# A nanobody against prefoldin subunit 1

An aspartate surrounded by glutamates marks this site on prefoldin subunit 1 from Debaryomycetaceae. The starting nanobody meets that acidic helix with CDR1 and CDR2, while CDR3 reaches a second helix and a neighbouring hairpin. All structures and binding effects here come from computer prediction, not laboratory measurement.

Target: MNQEALQKVLVEMDNQLNKSRAELSMVSLQLDRVNTNLNVISSTRSRLNLLNKPDETVWQGIGKAFVAKTTESYIKELEEDEKEYKDTERSLKIKENYLNTTLEKTLDGMTKIIGEK

Starting binder: QVQLQESGGGLVQPGGSLRLSCAASGSTSYIYRTGWYRQDPGKGRELVALIRRSGRTTYAGSVKGRFTISRDNAKNTVYLEMSSLKPEDTAVYYCNARDLLSFSDDGQFWGQGTQVTVSS

The predicted pose of the binder on its target:
């Protein structure tokens, strides 16, 4: 491989590295937000179980309005939502692992090319 | 931002059927649940049905067995199939979607509503 072709390959690998890093940064932000929402759900369920009777009415904000529901109904809704957040967390962690592997392979490939010069 | 557009409302006789549609556009990748709420004038909104990203559903007791919520991911559209309609089902029906990545009410999106009227 001549010097000019080698330089083009290294530039392309560097572009791939930057793309993978940007995507990984976005996944990390998404995981942080998912985990924050899981903590809010957990705290809300704990307070409702401790402080409220199952048939007691609570008011939930839904943007521009509030909805009345029983404590029992709200806890059940939160449990189902928690399952959705957990499924999403798992999917994002799989994507995170894939992106980390892609980064490692790209860096390893660049190291081998540089070492062959 | 997510925009929601409801359709399919109208006037039907008791025992009739309608299909409501909620088409979503914009940044829909992290919507984790979509559902239908209904409202009488001067009253709060009540949940009718939800469908979650996994397919898990929740129904209000008053509609269980009569209404079915479903989703077509290719069209970014959620449907509410309403059967055995009763005069009590008369309301404005609103589509609502909620974003996984928001901590607050800013992650909730509403359509403009579609009127369903059940009368003889």

Numbering runs sequentially along each chain, without an antibody scheme. Each mutant is built on and compared with the working design, the best so far. Substitutions are always in the binder.

## Mutant 1

In CDR3, Gln108 hydrogen-bonds to the backbone of target Gly61 and rests against target Ile62. Does p.Gln108Glu weaken binding?

Prediction: No, it strengthens it, and joins the working design. Glu108 keeps the Ile62 contact but loses the hydrogen bond. Framework Arg45 gains target Ala65 and Ala68, which may help, though the local contacts do not explain the improvement.

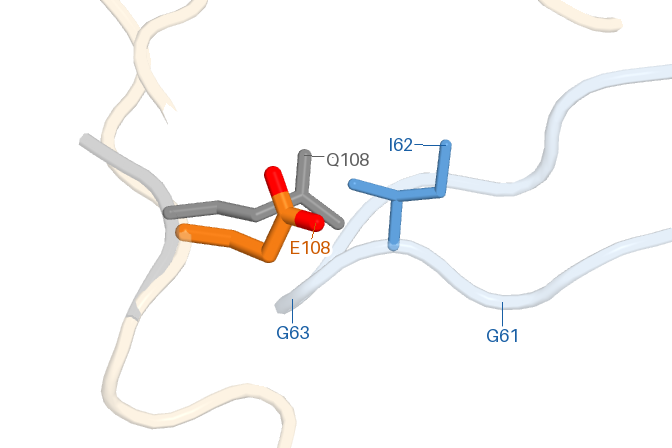
p.Gln108Glu beside target Gly61, Ile62 and Gly63, with the old side chain gray, the new one orange and target residues blue. Here and below, any dashes link polar atoms that lie close in one sampled model; only those that persist from model to model count as bonds in the text.

## Mutant 2

In CDR1, Ser29 has no lasting contact and Arg33 forms salt bridges with target Glu77 and Asp81. CDR2's Arg56 pairs with target Glu84 and Asp87. May I ask whether p.Ser29Glu, p.Arg33Lys and p.Arg56Ser are bad news for binding?

Prediction: Neither good nor bad, so the working design stands. Glu29 stays free, Lys33 retains Asp81, and Ser56 hydrogen-bonds to target Glu80. Binder Arg53 now pairs with Glu84, perhaps compensating.

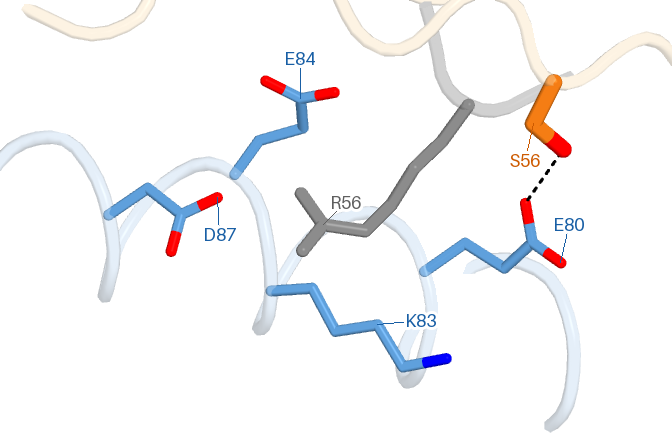
p.Arg56Ser near target Glu80, Lys83, Glu84 and Asp87.

## Mutant 3

Binder Arg33 and CDR2's Arg52 both pair with target Asp81, while CDR3's Phe103 lies against target Arg33 and Thr36. Will p.Arg33Thr, p.Arg52Leu and p.Phe103Ile let the binder engage more strongly?

Prediction: No, far less strongly. No reliable bound structure emerges. Removing positive charges from the acidic patch is a plausible cause, but losing the aromatic ring may also matter.

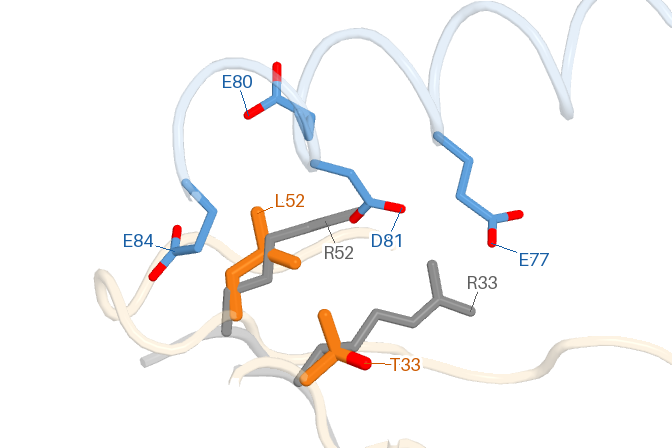
p.Arg52Leu and p.Arg33Thr, overlaid on the earlier pose, near target Glu77, Glu80, Asp81 and Glu84.

## Mutant 4

Binder Arg56 pairs with target Glu84 and Asp87, and CDR3's Leu100 nestles among target Val34, Tyr85 and Thr88. Do p.Arg56Met and p.Leu100Glu weaken binding?

Prediction: Yes, greatly. Met56 leans on target Glu80. Glu100 hydrogen-bonds to Thr88 but loses Val34. Since mutant 2 tolerates losing Arg56, the likelier cost is a carboxylate in a largely nonpolar spot.

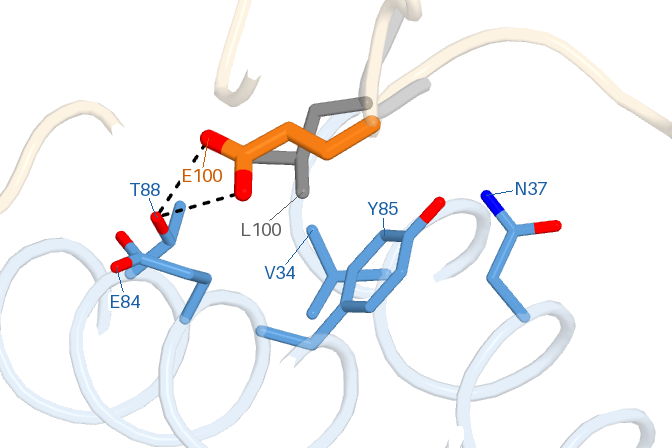
p.Leu100Glu among target Val34, Asn37, Glu84, Tyr85 and Thr88.

## Mutant 5

CDR1's Tyr30 hydrogen-bonds to target Gln30, CDR3's Arg98 pairs with target Asp81, and binder Phe103 covers target Arg33 and Thr36. Are p.Tyr30Phe, p.Arg98Gly and p.Phe103Tyr bad news for binding?

Prediction: Yes, bad news. The binder shifts: Phe30 touches target Met26 and Gln30, Gly98 makes no lasting contact, and Tyr103 only grazes the target. Binder Arg33 also loses its salt bridges, so weaker charge pairing may contribute.

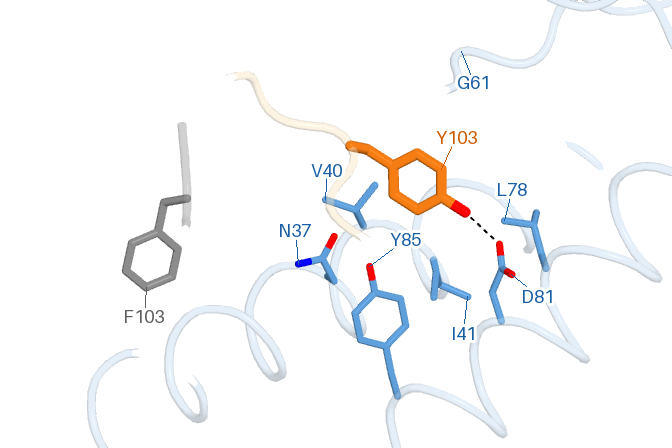
p.Phe103Tyr, with the old binder overlaid on the new pose, near target Asn37, Val40, Ile41, Gly61 and Tyr85.

## Mutant 6

Binder Arg98 again starts paired with target Asp81, and binder Phe103 against target Arg33 and Thr36. Will p.Arg98Tyr with p.Phe103Tyr tighten the grip?

Prediction: No, it loosens it. Neither tyrosine finds a lasting contact. The lost salt bridge, the lost ring packing or both could be responsible.

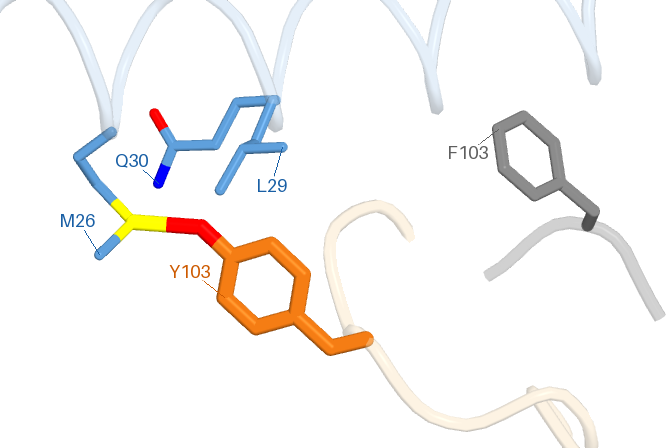
p.Phe103Tyr, with the old binder overlaid on the new pose, near target Met26, Leu29 and Gln30.

## Mutant 7

CDR2's Ser54 hydrogen-bonds to target Glu84 through both backbone and side chain. Does p.Ser54Gly weaken binding?

Prediction: Yes, it does. Gly54 merely brushes Glu84, and binder Arg52 stops packing against that residue. In this setting, the serine may help hold the loop in place.

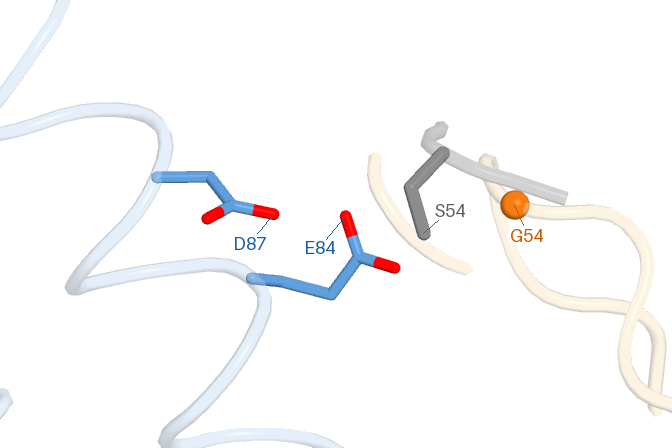
p.Ser54Gly beside target Glu84 and Asp87.

## Mutant 8

CDR1's Tyr32 lies on target Asp81, Glu84 and Tyr85, binder Arg33 pairs with target Glu77 and Asp81, and CDR3's Asp105 touches target Gly63. Might I ask whether p.Tyr32Leu, p.Arg33Lys and p.Asp105Pro are bad news for binding?

Prediction: No, good news, and all three enter the working design. Leu32 and Pro105 keep their predecessors' partners, and Lys33 pairs with Asp81. Binder Arg98 and Phe103 gain target Asn37. Leucine may fit more comfortably and proline may stiffen CDR3, but this mutant cannot separate their effects.

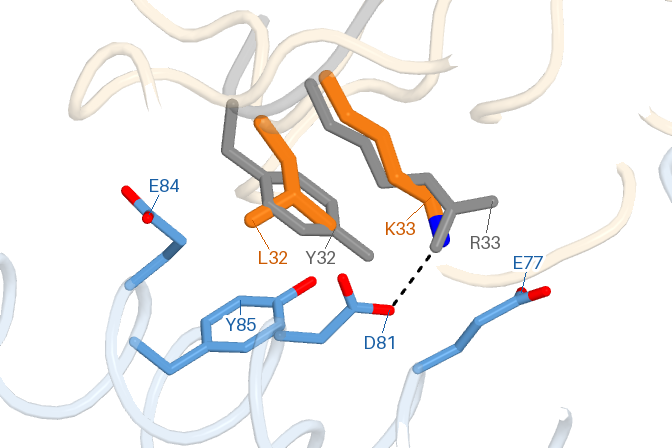
p.Tyr32Leu and p.Arg33Lys facing target Glu77, Asp81, Glu84 and Tyr85.

## Mutant 9

Asn96, at the base of CDR3, only skims target Ile62. Will p.Asn96Ser let the binder engage more strongly?

Prediction: No, less strongly. Ser96 has no lasting contact, and binder Arg52 and Ser54 each loosen their hold on target Glu84. The local contacts offer no clear explanation.

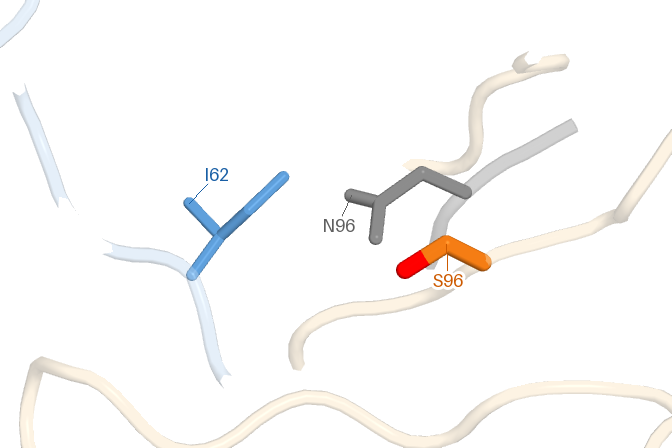
p.Asn96Ser near target Ile62.

## Mutant 10

Binder Leu32 sits against target Asp81, Glu84 and Tyr85. Does the reversal p.Leu32Tyr weaken binding?

Prediction: Yes, it does. Tyr32 misses Asp81, and CDR3 loses backbone hydrogen bonds to target Tyr85 and Asn37. This isolates a benefit of leucine, whose smaller side chain probably lets CDR3 settle better.

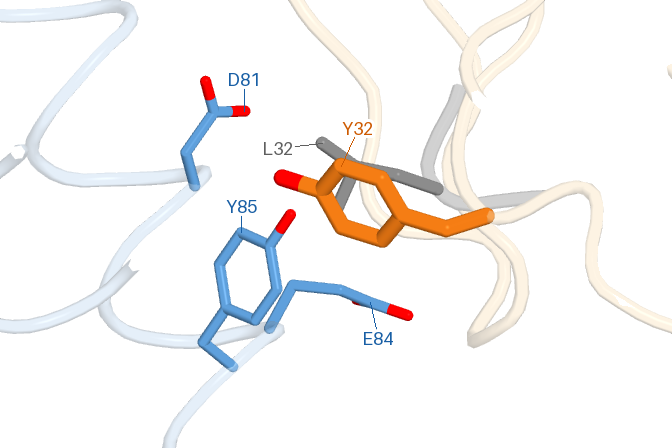
p.Leu32Tyr against target Asp81, Glu84 and Tyr85.

## Mutant 11

In CDR2, Ser54 hydrogen-bonds to target Glu84, while Thr58 has no lasting partner. Are p.Ser54Gly and p.Thr58Glu bad news for binding?

Prediction: Yes, bad news. Gly54 hardly reaches Glu84, and Glu58 finds no partner. The lost hydrogen bonds or the extra negative charge near an acidic surface could account for it.

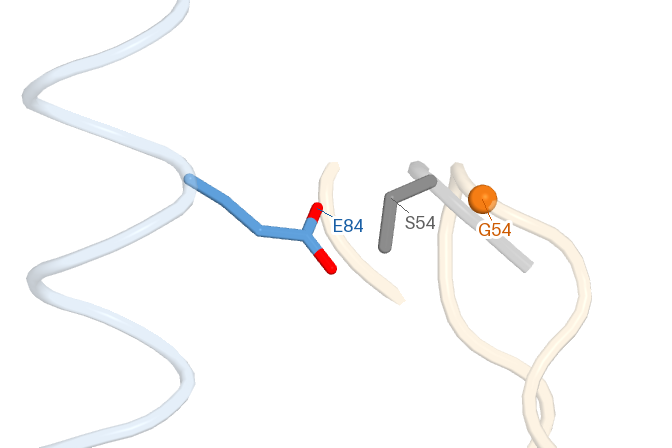
p.Ser54Gly beside target Glu84.

## Mutant 12

Binder Ser54 still holds target Glu84 by backbone and side chain. Will p.Ser54Gly alone, now on the Leu32 design, give stronger engagement?

Prediction: No, about as strong, and the working design stands. Unlike in mutants 7 and 11, Gly54 keeps the backbone hydrogen bond. The hydroxyl seems dispensable when that bond survives.

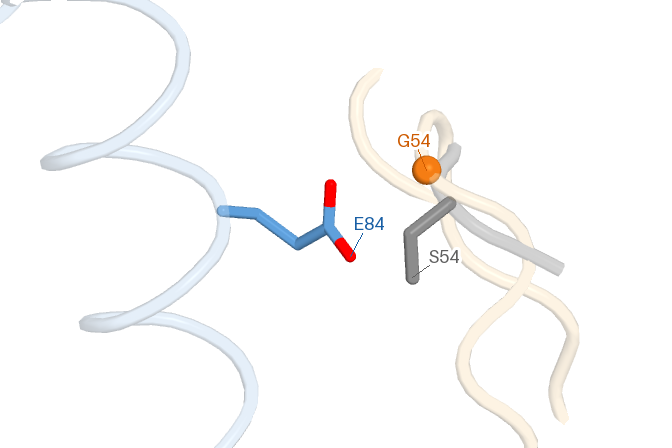
p.Ser54Gly next to target Glu84.

## Mutant 13

In CDR3, Arg98 hydrogen-bonds to target Asn37, Ser104 grazes target Gly61 and Gly63, and Pro105 rests on Gly63. Do p.Arg98Gly, p.Ser104Glu and p.Pro105Asp weaken binding?

Prediction: Yes, severely, leaving no trustworthy pose. Added flexibility and a swing toward negative charge may together unsettle the loop.

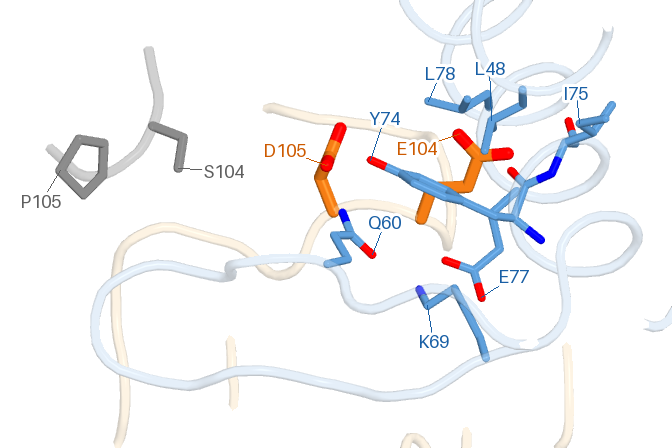
p.Ser104Glu and p.Pro105Asp, overlaid on the earlier pose, near target Leu48, Gln60, Lys69, Tyr74 and Glu77.

## Mutant 14

Binder Ser54 bonds to target Glu84, and binder Thr58 is free. Arg56, between them, pairs with target Glu80 and Glu84 but sits near target Lys83. If you don't mind my asking, are p.Ser54Gly, p.Arg56Ser and p.Thr58Glu bad news for binding?

Prediction: No, good news, and all three join the working design. Gly54 keeps its backbone bond, Ser56 barely reaches the target, and Glu58 touches target Glu77 despite their like charges. Only p.Arg56Ser distinguishes this from mutant 11, so it helps in this combination, perhaps by relieving repulsion from Lys83.

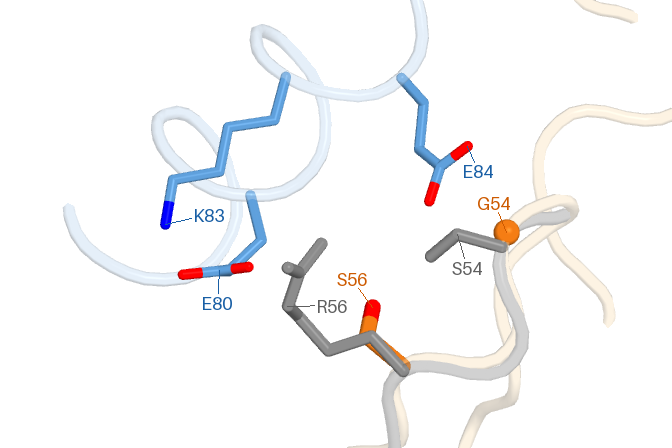
p.Arg56Ser and p.Ser54Gly near target Glu80, Lys83 and Glu84.

## Mutant 15

Binder Tyr30 now only brushes target Gln30, Thr88 and Leu92, and binder Asn96 skims target Ile62. Will p.Tyr30Trp and p.Asn96Ser let the binder engage more strongly?

Prediction: Yes, more strongly, and both are kept in the working design. Trp30 settles against Thr88, while Ser96 stays marginal. The larger ring is the likelier contributor, since p.Asn96Ser alone hurts an earlier design, but tryptophan is never tried separately.

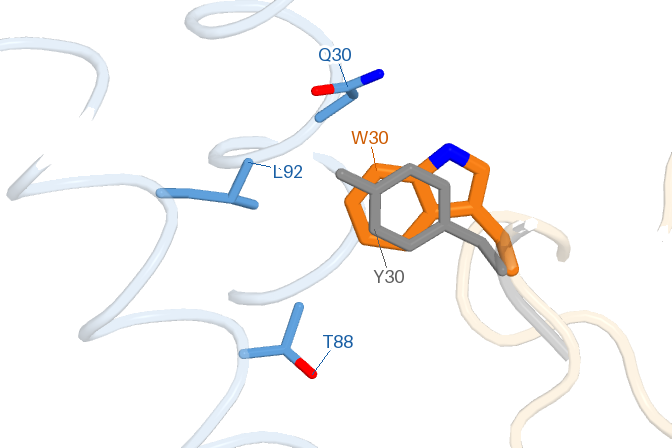
p.Tyr30Trp near target Gln30, Thr88 and Leu92.

## Mutant 16

Binder Ser56 grazes target Glu80 and Glu84. CDR3's Leu101 lies against target Gln30 and Arg33, with a backbone hydrogen bond to the latter, and Phe103 covers target Arg33, Thr36 and Asn37. Do p.Ser56Tyr, p.Leu101Trp and p.Phe103Asp weaken binding?

Prediction: Yes, greatly. Tyr56 finds no partner, Trp101 trades Arg33 for target Val34, Thr88 and Leu92, and Asp103 scarcely touches Thr36. CDR3 probably suffers from losing its hold around target Arg33.

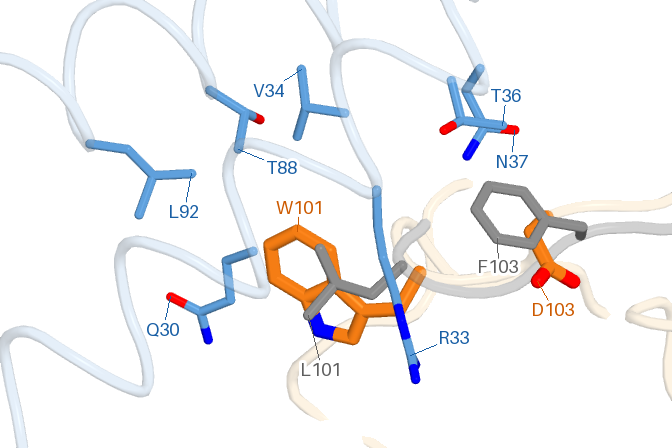
p.Leu101Trp and p.Phe103Asp near target Gln30, Arg33, Val34, Thr36, Asn37, Thr88 and Leu92.

## Mutant 17

Binder Arg98 hydrogen-bonds to target Asn37, and binder Leu101 holds target Gln30 and Arg33. Are p.Arg98Gln and p.Leu101Val bad news for binding?

Prediction: Yes, very bad news. Gln98 just brushes target Tyr85, and Val101 keeps only Gln30. Both replacements may be too short to preserve the hold on this helix.

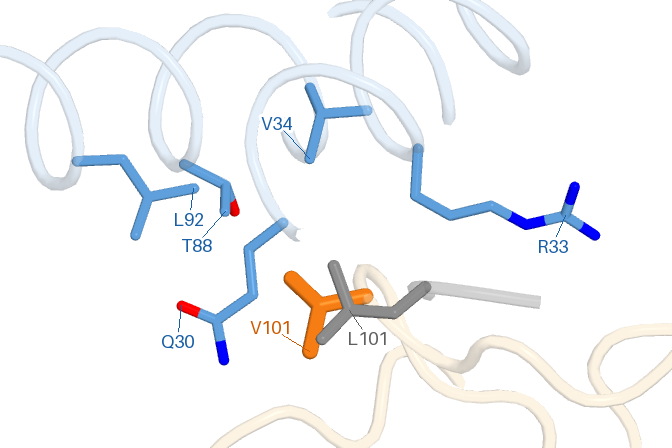
p.Leu101Val near target Gln30, Arg33, Val34, Thr88 and Leu92.

## The resulting design

Mutant 15 is the best overall, with a confidently modelled interface and far better predicted binding than the start. It carries p.Tyr30Trp, p.Tyr32Leu, p.Arg33Lys, p.Ser54Gly, p.Arg56Ser, p.Thr58Glu, p.Asn96Ser, p.Asp105Pro and p.Gln108Glu.

Final binder: QVQLQESGGGLVQPGGSLRLSCAASGSTSWILKTGWYRQDPGKGRELVALIRRGGSTEYAGSVKGRFTISRDNAKNTVYLEMSSLKPEDTAVYYCSARDLLSFSPDGEFWGQGTQVTVSS

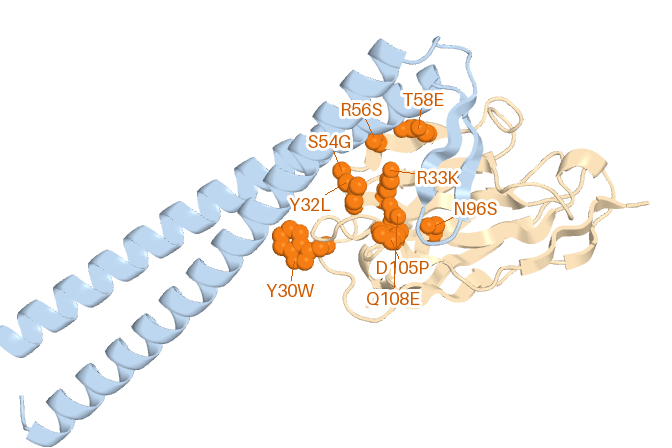
The whole final complex, with the target pale blue, the binder pale orange and side chains that differ from the start as orange spheres.

## What the target wants

The predictions favor positive side chains at binder positions 33 and 52, facing target Glu77 and Asp81. Leucine beats tyrosine at binder 32, and tryptophan appears to suit binder 30, against target Thr88. At binder 54, a backbone bond to target Glu84 seems to matter more than the side chain, and binder 56 can be small and uncharged.

In CDR3, they favor Arg98, Leu100, Leu101 and Phe103, which engage target Arg33, Asn37, Tyr85 and Thr88 through packing and hydrogen bonds. Binder Pro105, Glu108 and Trp110 meet the hairpin at target Ile62 and Gly63.

The predictions argue against stripping the positive charges at binder 33 and 52, putting acids at 100 or 103, or replacing Arg98 or Leu101. Those substitutions are only tried in combinations, so individual blame remains uncertain.